# Minibinder design against a DUF1801 domain-containing protein

Target sequence: MTDPRVEEYLAGLADLDARVLPRVQEVRSIVAELAPEAVESFSYGLVGWKLRRKPLLYVGGFARHVGLYATPSGHEAFAAELSQYKQGKGSVQLPLDRDLPTDLVRRIVAFRVEQVAGG

Starting minibinder: GRKISWKEFIRIMRRRALRRGRFDAEVIQDMVDFLEELSVENPAEIDEEDVDEEIEDLFDLFL

Predicted starting complex, target first:
Amino acid sequence: MTDPRVEEYLAGLADLDARVLPRVQEVRSIVAELAPEAVESFSYGLVGWKLRRKPLLYVGGFARHVGLYATPSGHEAFAAELSQYKQGKGSVQLPLDRDLPTDLVRRIVAFRVEQVAGG
Amino acid sequence: GRKISWKEFIRIMRRRALRRGRFDAEVIQDMVDFLEELSVENPAEIDEEDVDEEIEDLFDLFL
């Protein structure tokens, strides 16, 4: 069951740079492919997912980047590849002026799925 | 619904994490840093009815 606030949030992303919404939708598509049983909801002002009632990851669109929030351990596992991006504790900024790193995003999502589901 | 500020949400989260006793000081600070980062990027306030679930989800993320 989809939280209706997700669709409202996505509609609002149209007010930002034209690249934002398609990239957020691409991340949503990756999660749907790799975690078809995950429940999508609106949490912390972001699109988020739970798998087996555990939080999986979050994504949001901003003025100059897409934010991916895959937990401290998820980001640590990909530290070398993420070192080129601005990061926080469990977050990474994927700037709009560079291509979305789709393969890296897929591998991060897959890693989080294994962590939550035990593999 | 009713809203609370990010500052109040973080204060509630920190107090609950300390009460649980399952988080050392470094992990609590990591959770605070995570929320502070979100608060800068997402100025919207927190729906009060979501507070309990969002704090529990955060605890699950950092366990």
């Amino acid at each position: 069951m989809t939280d209706p606030r997700v669709e409202e949030y996505l509609a609002g992303l149209a007010d930002l740079d034209a690249r934002v919404l398609p990239r957020v939708q691409e991340v949503r598509s990756i999660v749907a492919e790799l975690a078809p049983e995950a429940v999508e909801s609106f949490s912390y002002g972001l699109v988020g997912w739970k798998l087996r009632r555990k939080p999986l990851l979050y994504v949001g669109g901003f003025a100059r980047h897409v934010g991916l929030y895959a937990t401290p351990s998820g980001h640590e596992a990909f530290a070398a590849e993420l070192s080129q991006y601005k990061q926080g504790k469990g977050s990474v900024q994927l700037p709009l002026d560079r291509d979305l790193p789709t393969d890296l995003v897929r591998r991060i999502v897959a890693f989080r799925v294994e962590q939550v589901a035990g593999g | 619904g009713r809203k609370i500020s990010w500052k109040e949400f973080i204060r509630i989260m920190r107090r609950r994490a300390l009460r649980r006793g399952r988080f050392d000081a470094e992990v609590i600070q990591d959770m605070v840093d995570f929320l502070e980062e979100l608060s800068v990027e997402n100025p919207a306030e927190i729906d009060e009815e979501d507070v309990d679930e969002e704090i529990e989800d955060l605890f699950d993320l950092f366990l």

All structures and binding outcomes here are computed predictions, and none has been tested experimentally.

## Helices 2 and 3 and the connecting loop

The first variant changes the binder's D to K at position 60 and L to N at position 61. Both helix 3 residues rest on target P55, and L61 also meets target Y58 and T71. Calculations indicate that the pair disfavors complex formation, and no reliable binding geometry emerges. Losing leucine's nonpolar surface is a plausible cause, though the charge reversal may contribute.

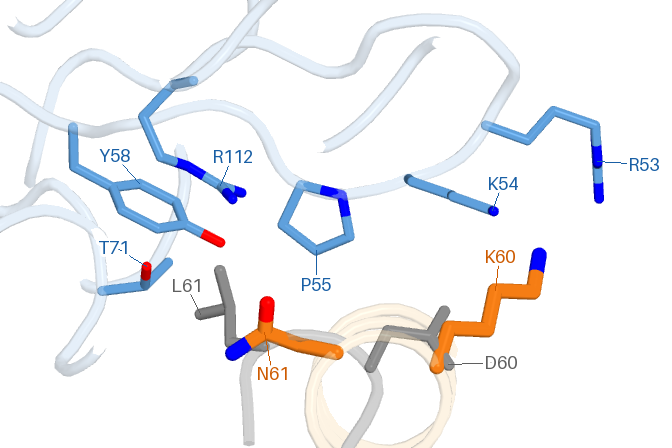
D to K at position 60 and L to N at position 61 near target P55, Y58 and T71, with old side chains gray, new ones orange and target residues blue. In every panel, a dashed line is a polar contact in that particular model; a bond that most other predictions lack is treated as absent in the text.

In helix 2, binder E41 lies against target F62 and hydrogen bonds to target Y69. With E to Q at position 41, predicted engagement of the target stays about the same. Glutamine keeps only the F62 contact, and binder E37 loses its hydrogen bond to target S91, so neither bond appears essential.

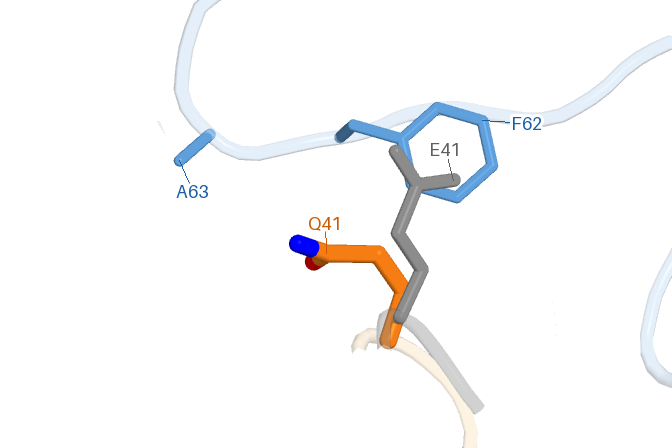
E to Q at position 41 near target F62 and A63, with the old binder laid onto the new pose.

Next come D to W at position 30 and L to K at position 35. Binder D30 forms a salt bridge with target K89, while L35 sits against target Y44. Relative to the best design so far, the pair is predicted to strongly disfavor complex formation. The binder's placement becomes uncertain. Either the broken ion pair or a charge in place of leucine beside the tyrosine ring could be responsible.

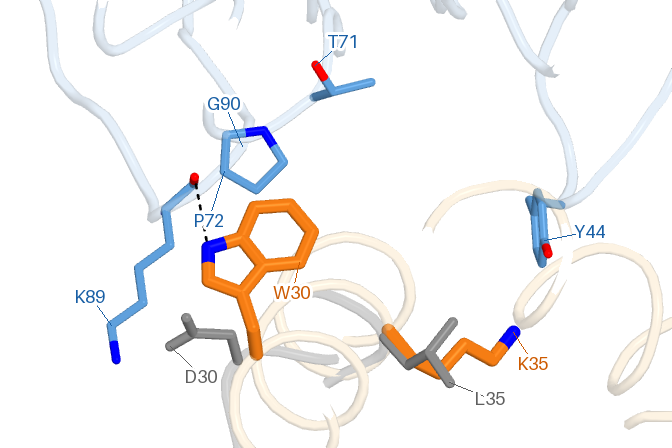
D to W at position 30 and L to K at position 35, with target Y44 and K89.

Binder D47 in the loop and D50 in helix 3 both form salt bridges with target R5. With D to E at positions 47 and 50, the binder is expected to bind much as before. E50 keeps its bridge, while E47 makes no lasting contact, suggesting that the bridge from the loop is dispensable.

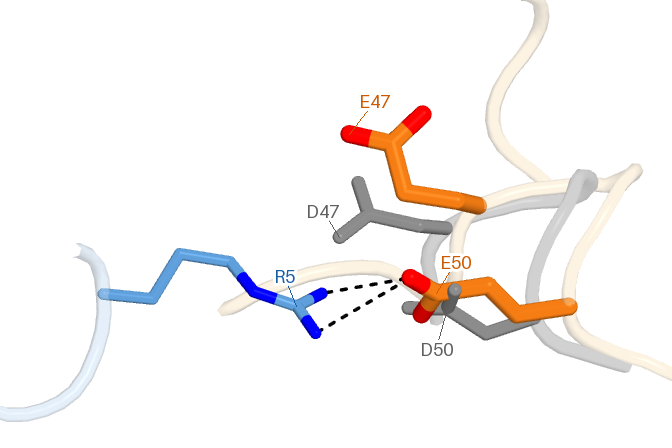
D to E at positions 47 and 50 beside target R5.

The mutation D to Y at position 57 replaces a binder residue that pairs with target K50. Calculations indicate that it disfavors complex formation, and the binder has no dependable placement. Tyrosine removes the complementary charge and adds a bulky ring, and either could explain the loss.

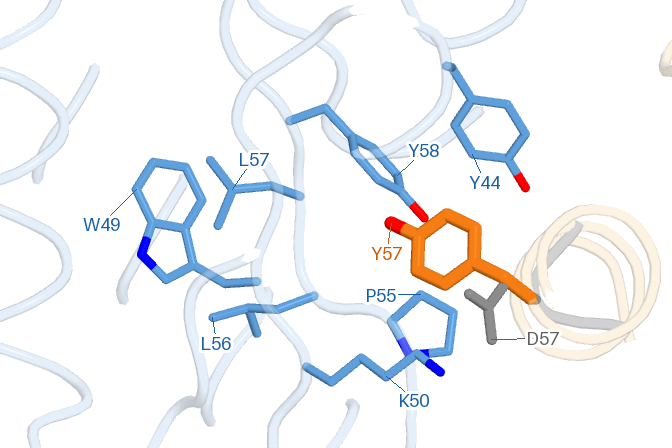
D to Y at position 57 near target K50 and P55, with the variant laid onto the earlier design's pose.

Another variant makes D to Q at position 50, where the binder's aspartate bridges to target R5. Predicted engagement remains essentially unchanged. Glutamine only grazes the arginine, so this salt bridge also seems to contribute little by itself.

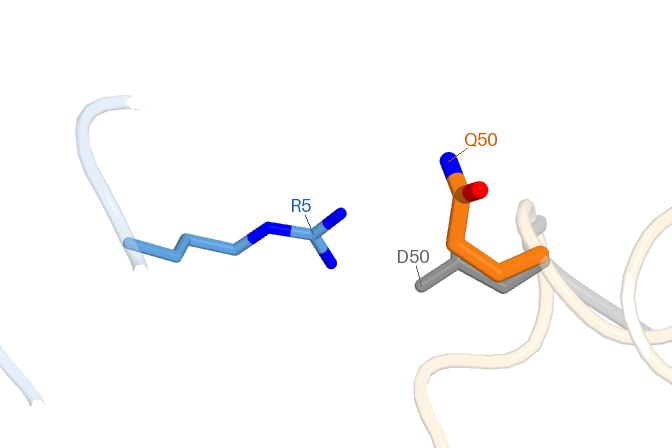
D to Q at position 50 beside target R5.

E to D at position 41 shortens the binder side chain that contacts target F62 and Y69. Against the best design so far, it seems to leave modelled complex formation unaffected. Aspartate still touches F62 but lacks the hydrogen bond to Y69, matching the tolerance seen with glutamine.

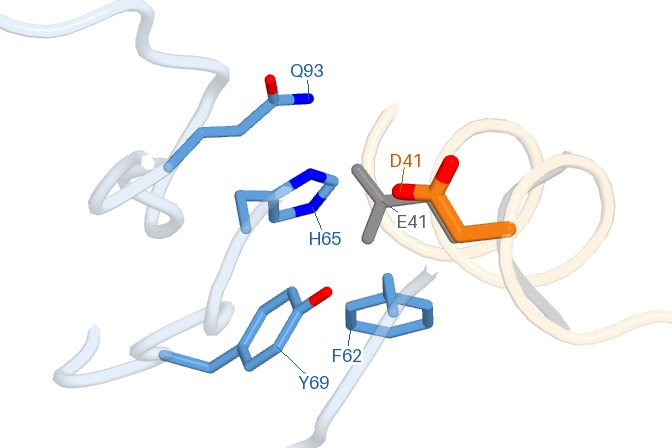
E to D at position 41 with target F62, H65, Y69 and Q93.

N to L at position 42 is combined with D to Y at position 57. Binder N42 leans on target F62 from the loop, and D57 pairs with target K50. With both mutations, the binder is predicted to bind more loosely, and its pose is unresolved. The tyrosine alone already does this, so little can be learned about the leucine.

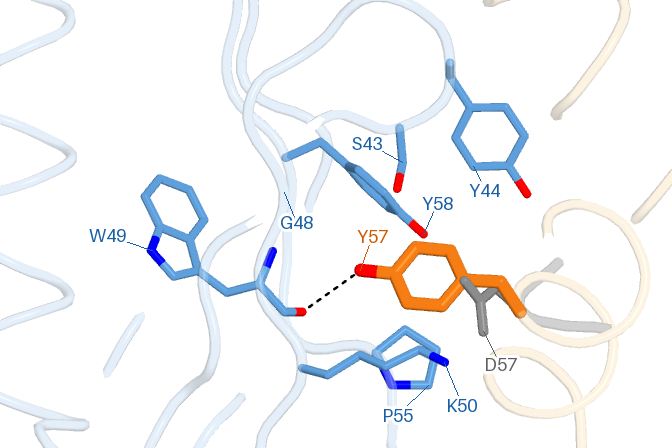
D to Y at position 57 among target Y44, W49, K50 and P55.

E to G at position 37 removes the binder side chain that hydrogen bonds to target S91. Calculations indicate that this is roughly neutral toward complex formation. Glycine makes no persistent contact, so the bond appears optional, perhaps because water can satisfy the serine equally well.

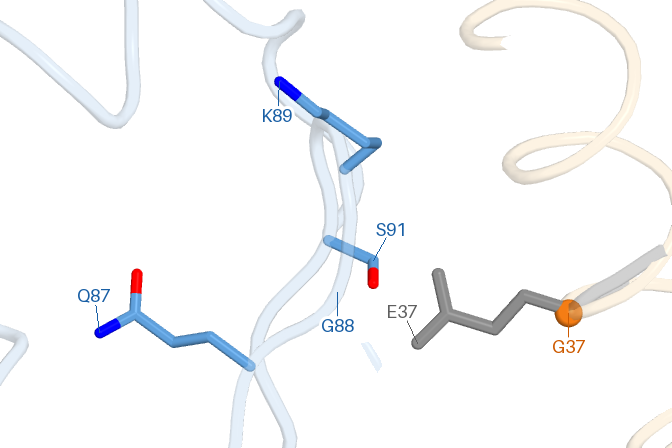
E to G at position 37 near target K89 and S91.

## The target's aromatic surface and its edges

The best design so far is still the starting sequence, with binder L61 resting on target P55, Y58 and T71. With L to K at position 61, predicted engagement falls sharply, and no trustworthy complex forms in the model. This single mutation suggests that the patch needs a nonpolar partner, since burying a lysine charge is costly. It also fits the earlier result with asparagine.

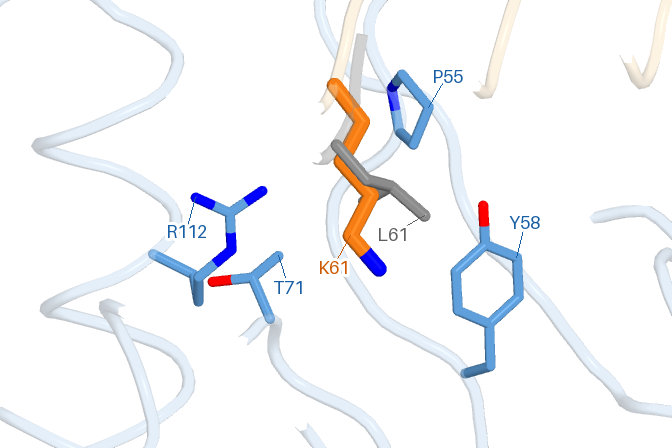
L to K at position 61 with target P55, Y58, T71 and R112.

The next variant combines E to Y at position 54 with L to F at position 61. Binder E54 lies against target Y44 and shares hydrogen bonds with it involving the backbone, while L61 covers target P55, Y58 and T71. Relative to the best design so far, the pair is predicted to strongly favor complex formation, and both mutations are carried forward.

Binder Y54 keeps those hydrogen bonds and adds contact with target S43. F61 retains the leucine's partners and extends to target Y69, A70 and P72. Broader coverage by the rings probably outweighs the accompanying loss of the salt bridge from binder D30 to target K89, but neither mutation can be credited alone.

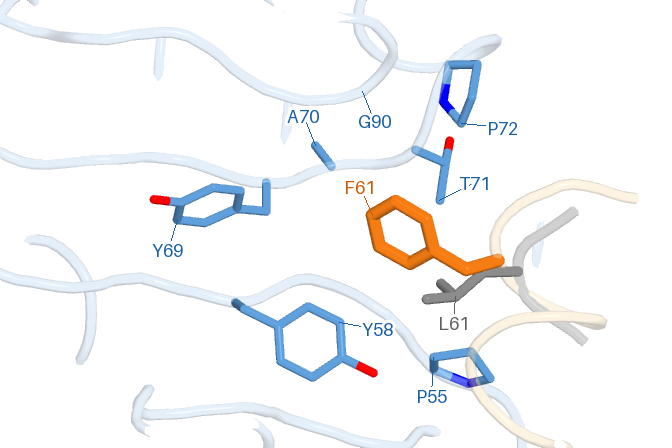
L to F at position 61 among target P55, Y58, Y69, A70, T71 and P72.

On this new background come E to M at position 53 and F to Y at position 62. Binder E53 pairs with target K50, and the binder's F62 rests on target P72. With these mutations, the binder is expected to bind more loosely. M53 only brushes K50, while Y62 stays on P72. Binder F61 gains target L57 but slips off Y69 and P72. The lost ion pair or this shift could explain the decline, which occurs even though binder D30 regains its bridge to target K89.

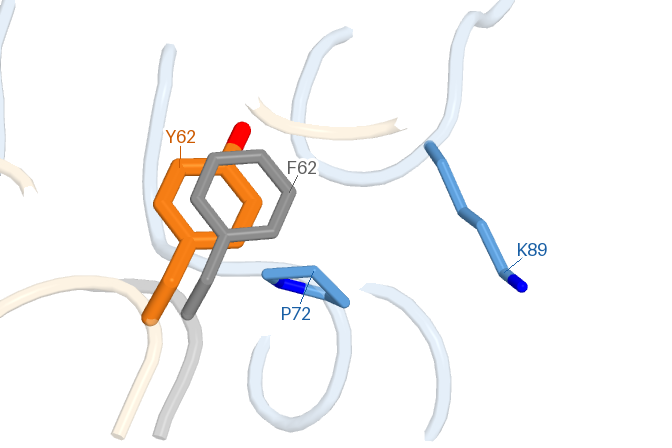
F to Y at position 62 beside target P72 and K89.

Another variant pairs N to L at position 42 with Y to L at position 54. In the best design so far, binder N42 touches target G45 and hydrogen bonds to the backbone of target Y44, while Y54 lies along target S43 and Y44. Calculations indicate that the pair disfavors complex formation.

Binder L42 moves to target L46 and F62, and L54 keeps its packing partners. Both give up a hydrogen bond to the Y44 backbone, while binder E41 gains bonds to target H65 and Q93. These contacts do not reveal which mutation causes the decline.

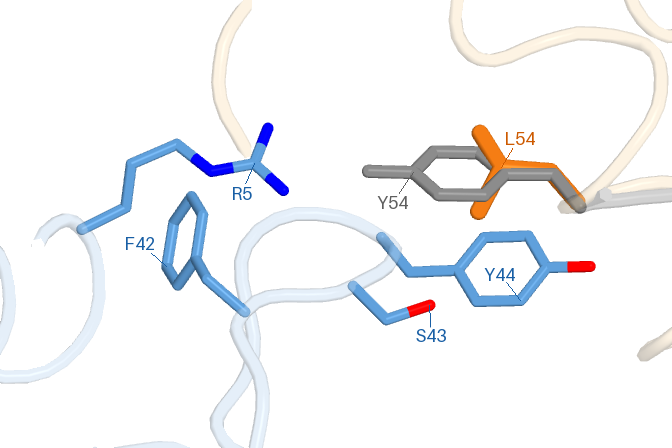
Y to L at position 54 with target F42, S43 and Y44.

F to W at position 34 is tried with N to V at position 42. Binder F34 contacts target Y69, and N42 sits by target Y44 and G45. Predicted engagement strengthens, and this variant becomes the best design so far.

Binder W34 spans target Y44, Y58, Y69 and G90 and hydrogen bonds to the G90 backbone. V42 rests on target F62, and binder E26 and D30 both gain salt bridges to target K89. Tryptophan offers a broad ring and an NH donor, which plausibly suits tyrosines bordered by accessible backbone, although its effect is not separated from the valine's.

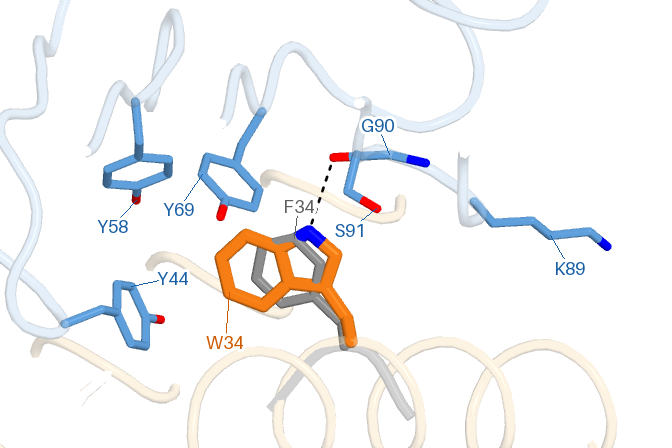
F to W at position 34 among target Y44, Y58, Y69 and G90.

## Around target Y44 and Y69

The following variant makes Y to Q at position 54 and L to F at position 58. Both binder residues hydrogen bond to target Y44 through the backbone, and Y54 also lies against target S43 and Y44. Compared with the best design so far, the pair is predicted to strongly disfavor complex formation.

Each position keeps a backbone bond, but Q54 loses S43 and binder W34 pulls away from target Y44 and Y58. Binder E26 also loses its bridge to target K89, and new contacts elsewhere do not compensate. Less nonpolar surface at 54 or crowding at 58 may disturb the aromatic cluster.

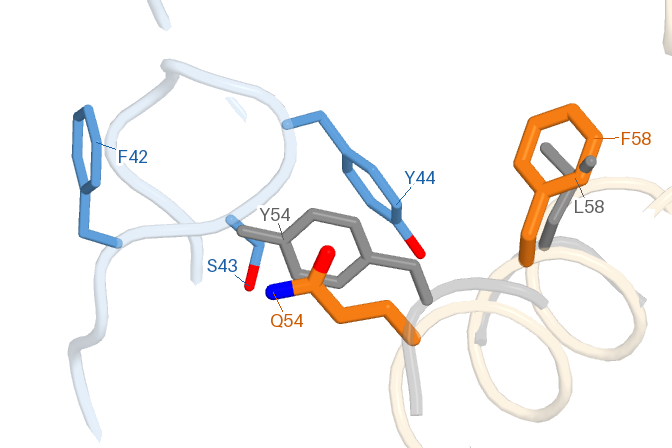
Y to Q at position 54 and L to F at position 58 beside target S43 and Y44.

L to Q at position 35 and D to A at position 50 replace binder residues that meet target Y44 and R5, respectively. With both in place, the binder is predicted to bind far more loosely, and the model cannot place it with confidence. Position 50 tolerated losing its charge earlier, so suspicion falls on the polar residue at 35, although that mutation is never tested alone.

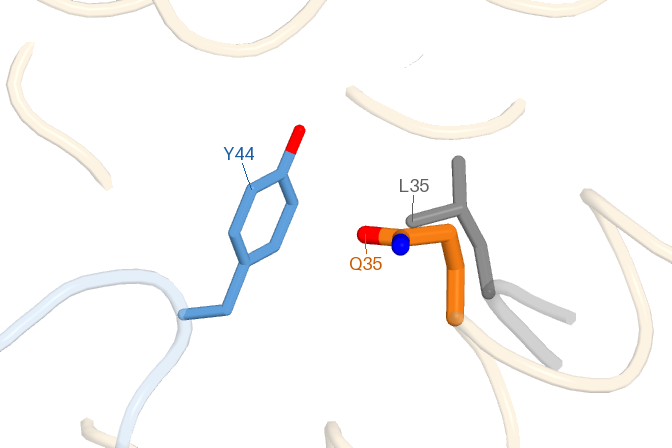
L to Q at position 35 beside target Y44.

Next are L to I at position 38 and E to Q at position 41. Binder L38 nestles among target Y44, L46 and Y69, and E41 touches target F62. Calculations indicate that the pair is about neutral toward complex formation, and it is not kept. Both new residues retain those partners, with isoleucine supplying similar nonpolar volume. The binder's salt bridges to target K89 disappear, which suggests that they are secondary.

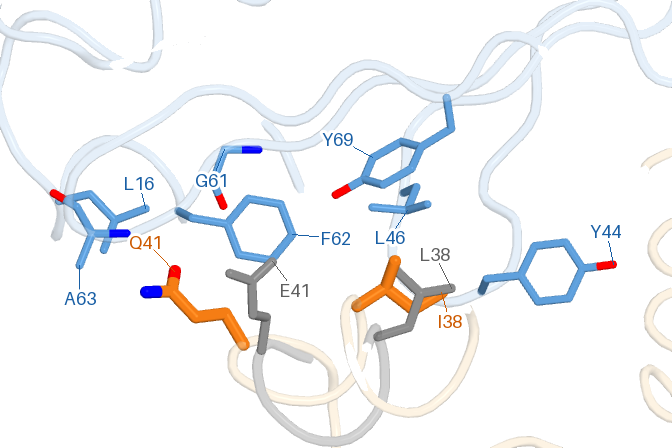
L to I at position 38 and E to Q at position 41 with target Y44, L46, F62 and Y69.

The same binder residues, with the same target contacts, undergo L to Y at position 38 and E to H at position 41. Predicted engagement drops steeply, leaving no credible pose. Since 41 accepts other polar residues, tyrosine may be too large for the space at 38, though a role for histidine cannot be excluded.

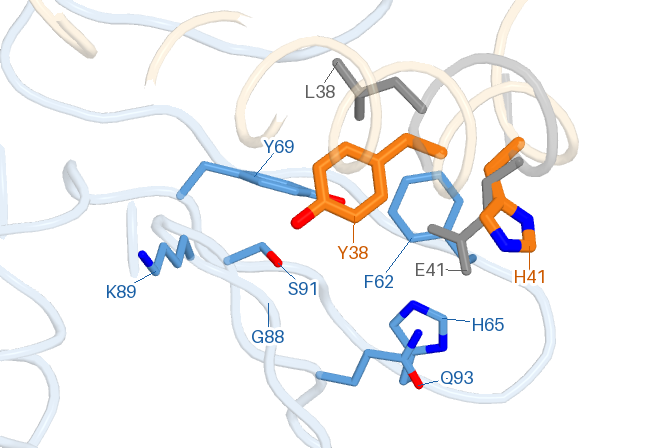
L to Y at position 38 and E to H at position 41 near target F62, H65 and Y69, with the variant laid onto the earlier design's pose.

Y to L at position 54 is then tried alone, replacing the binder tyrosine that lies along target S43 and Y44. Relative to the best design so far, it is predicted to favor complex formation, and it is kept.

Leucine retains both partners and its backbone bond to Y44, but gives up the bond to that residue's backbone. Binder D47 regains its bridge to target R5. A compact nonpolar side chain may fit better here, though the contacts do not clearly explain the gain. The earlier decline with this mutation may reflect its partner L42 or the different background.

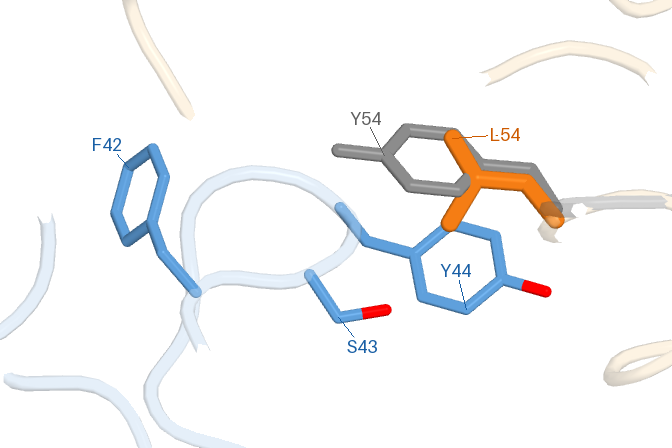
Y to L at position 54 beside target F42, S43 and Y44.

## The interface as a whole

This last variant is the best overall, carrying binder W34, V42, L54 and F61. It is predicted to bind far better than the starting design, with a confidently modelled interface.

Final sequence: GRKISWKEFIRIMRRRALRRGRFDAEVIQDMVDWLEELSVEVPAEIDEEDVDELIEDLFDFFL

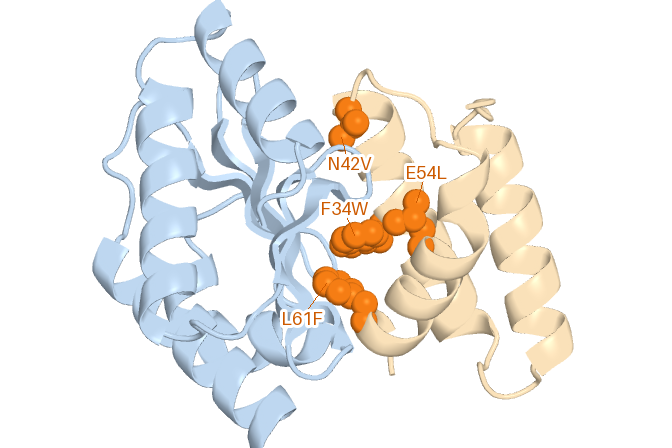
The final complex, with the target pale blue, the binder pale orange and side chains that differ from the start as orange spheres.

The predictions favor broad nonpolar coverage of target Y44, Y58 and Y69 and the neighboring prolines. Binder W6, F9, W34, L35, L38 and L54 gather around Y44, with L58 adding a backbone hydrogen bond, while F61 stretches from target P55 to P72. The favored designs have large rings at binder positions 34 and 61, leucine at 35, 54 and 58, leucine or isoleucine at 38, and valine at 42. Acidic residues at 57 and probably 53 are worth keeping opposite target K50, whereas the binder's polar contacts from 37, 41, 47 and 50 appear negotiable.

The clearest predicted liabilities are lysine at binder position 61 and tyrosine at 57. Paired mutations also argue, less firmly, against polar or charged residues at 35 and large rings at 38 or 58.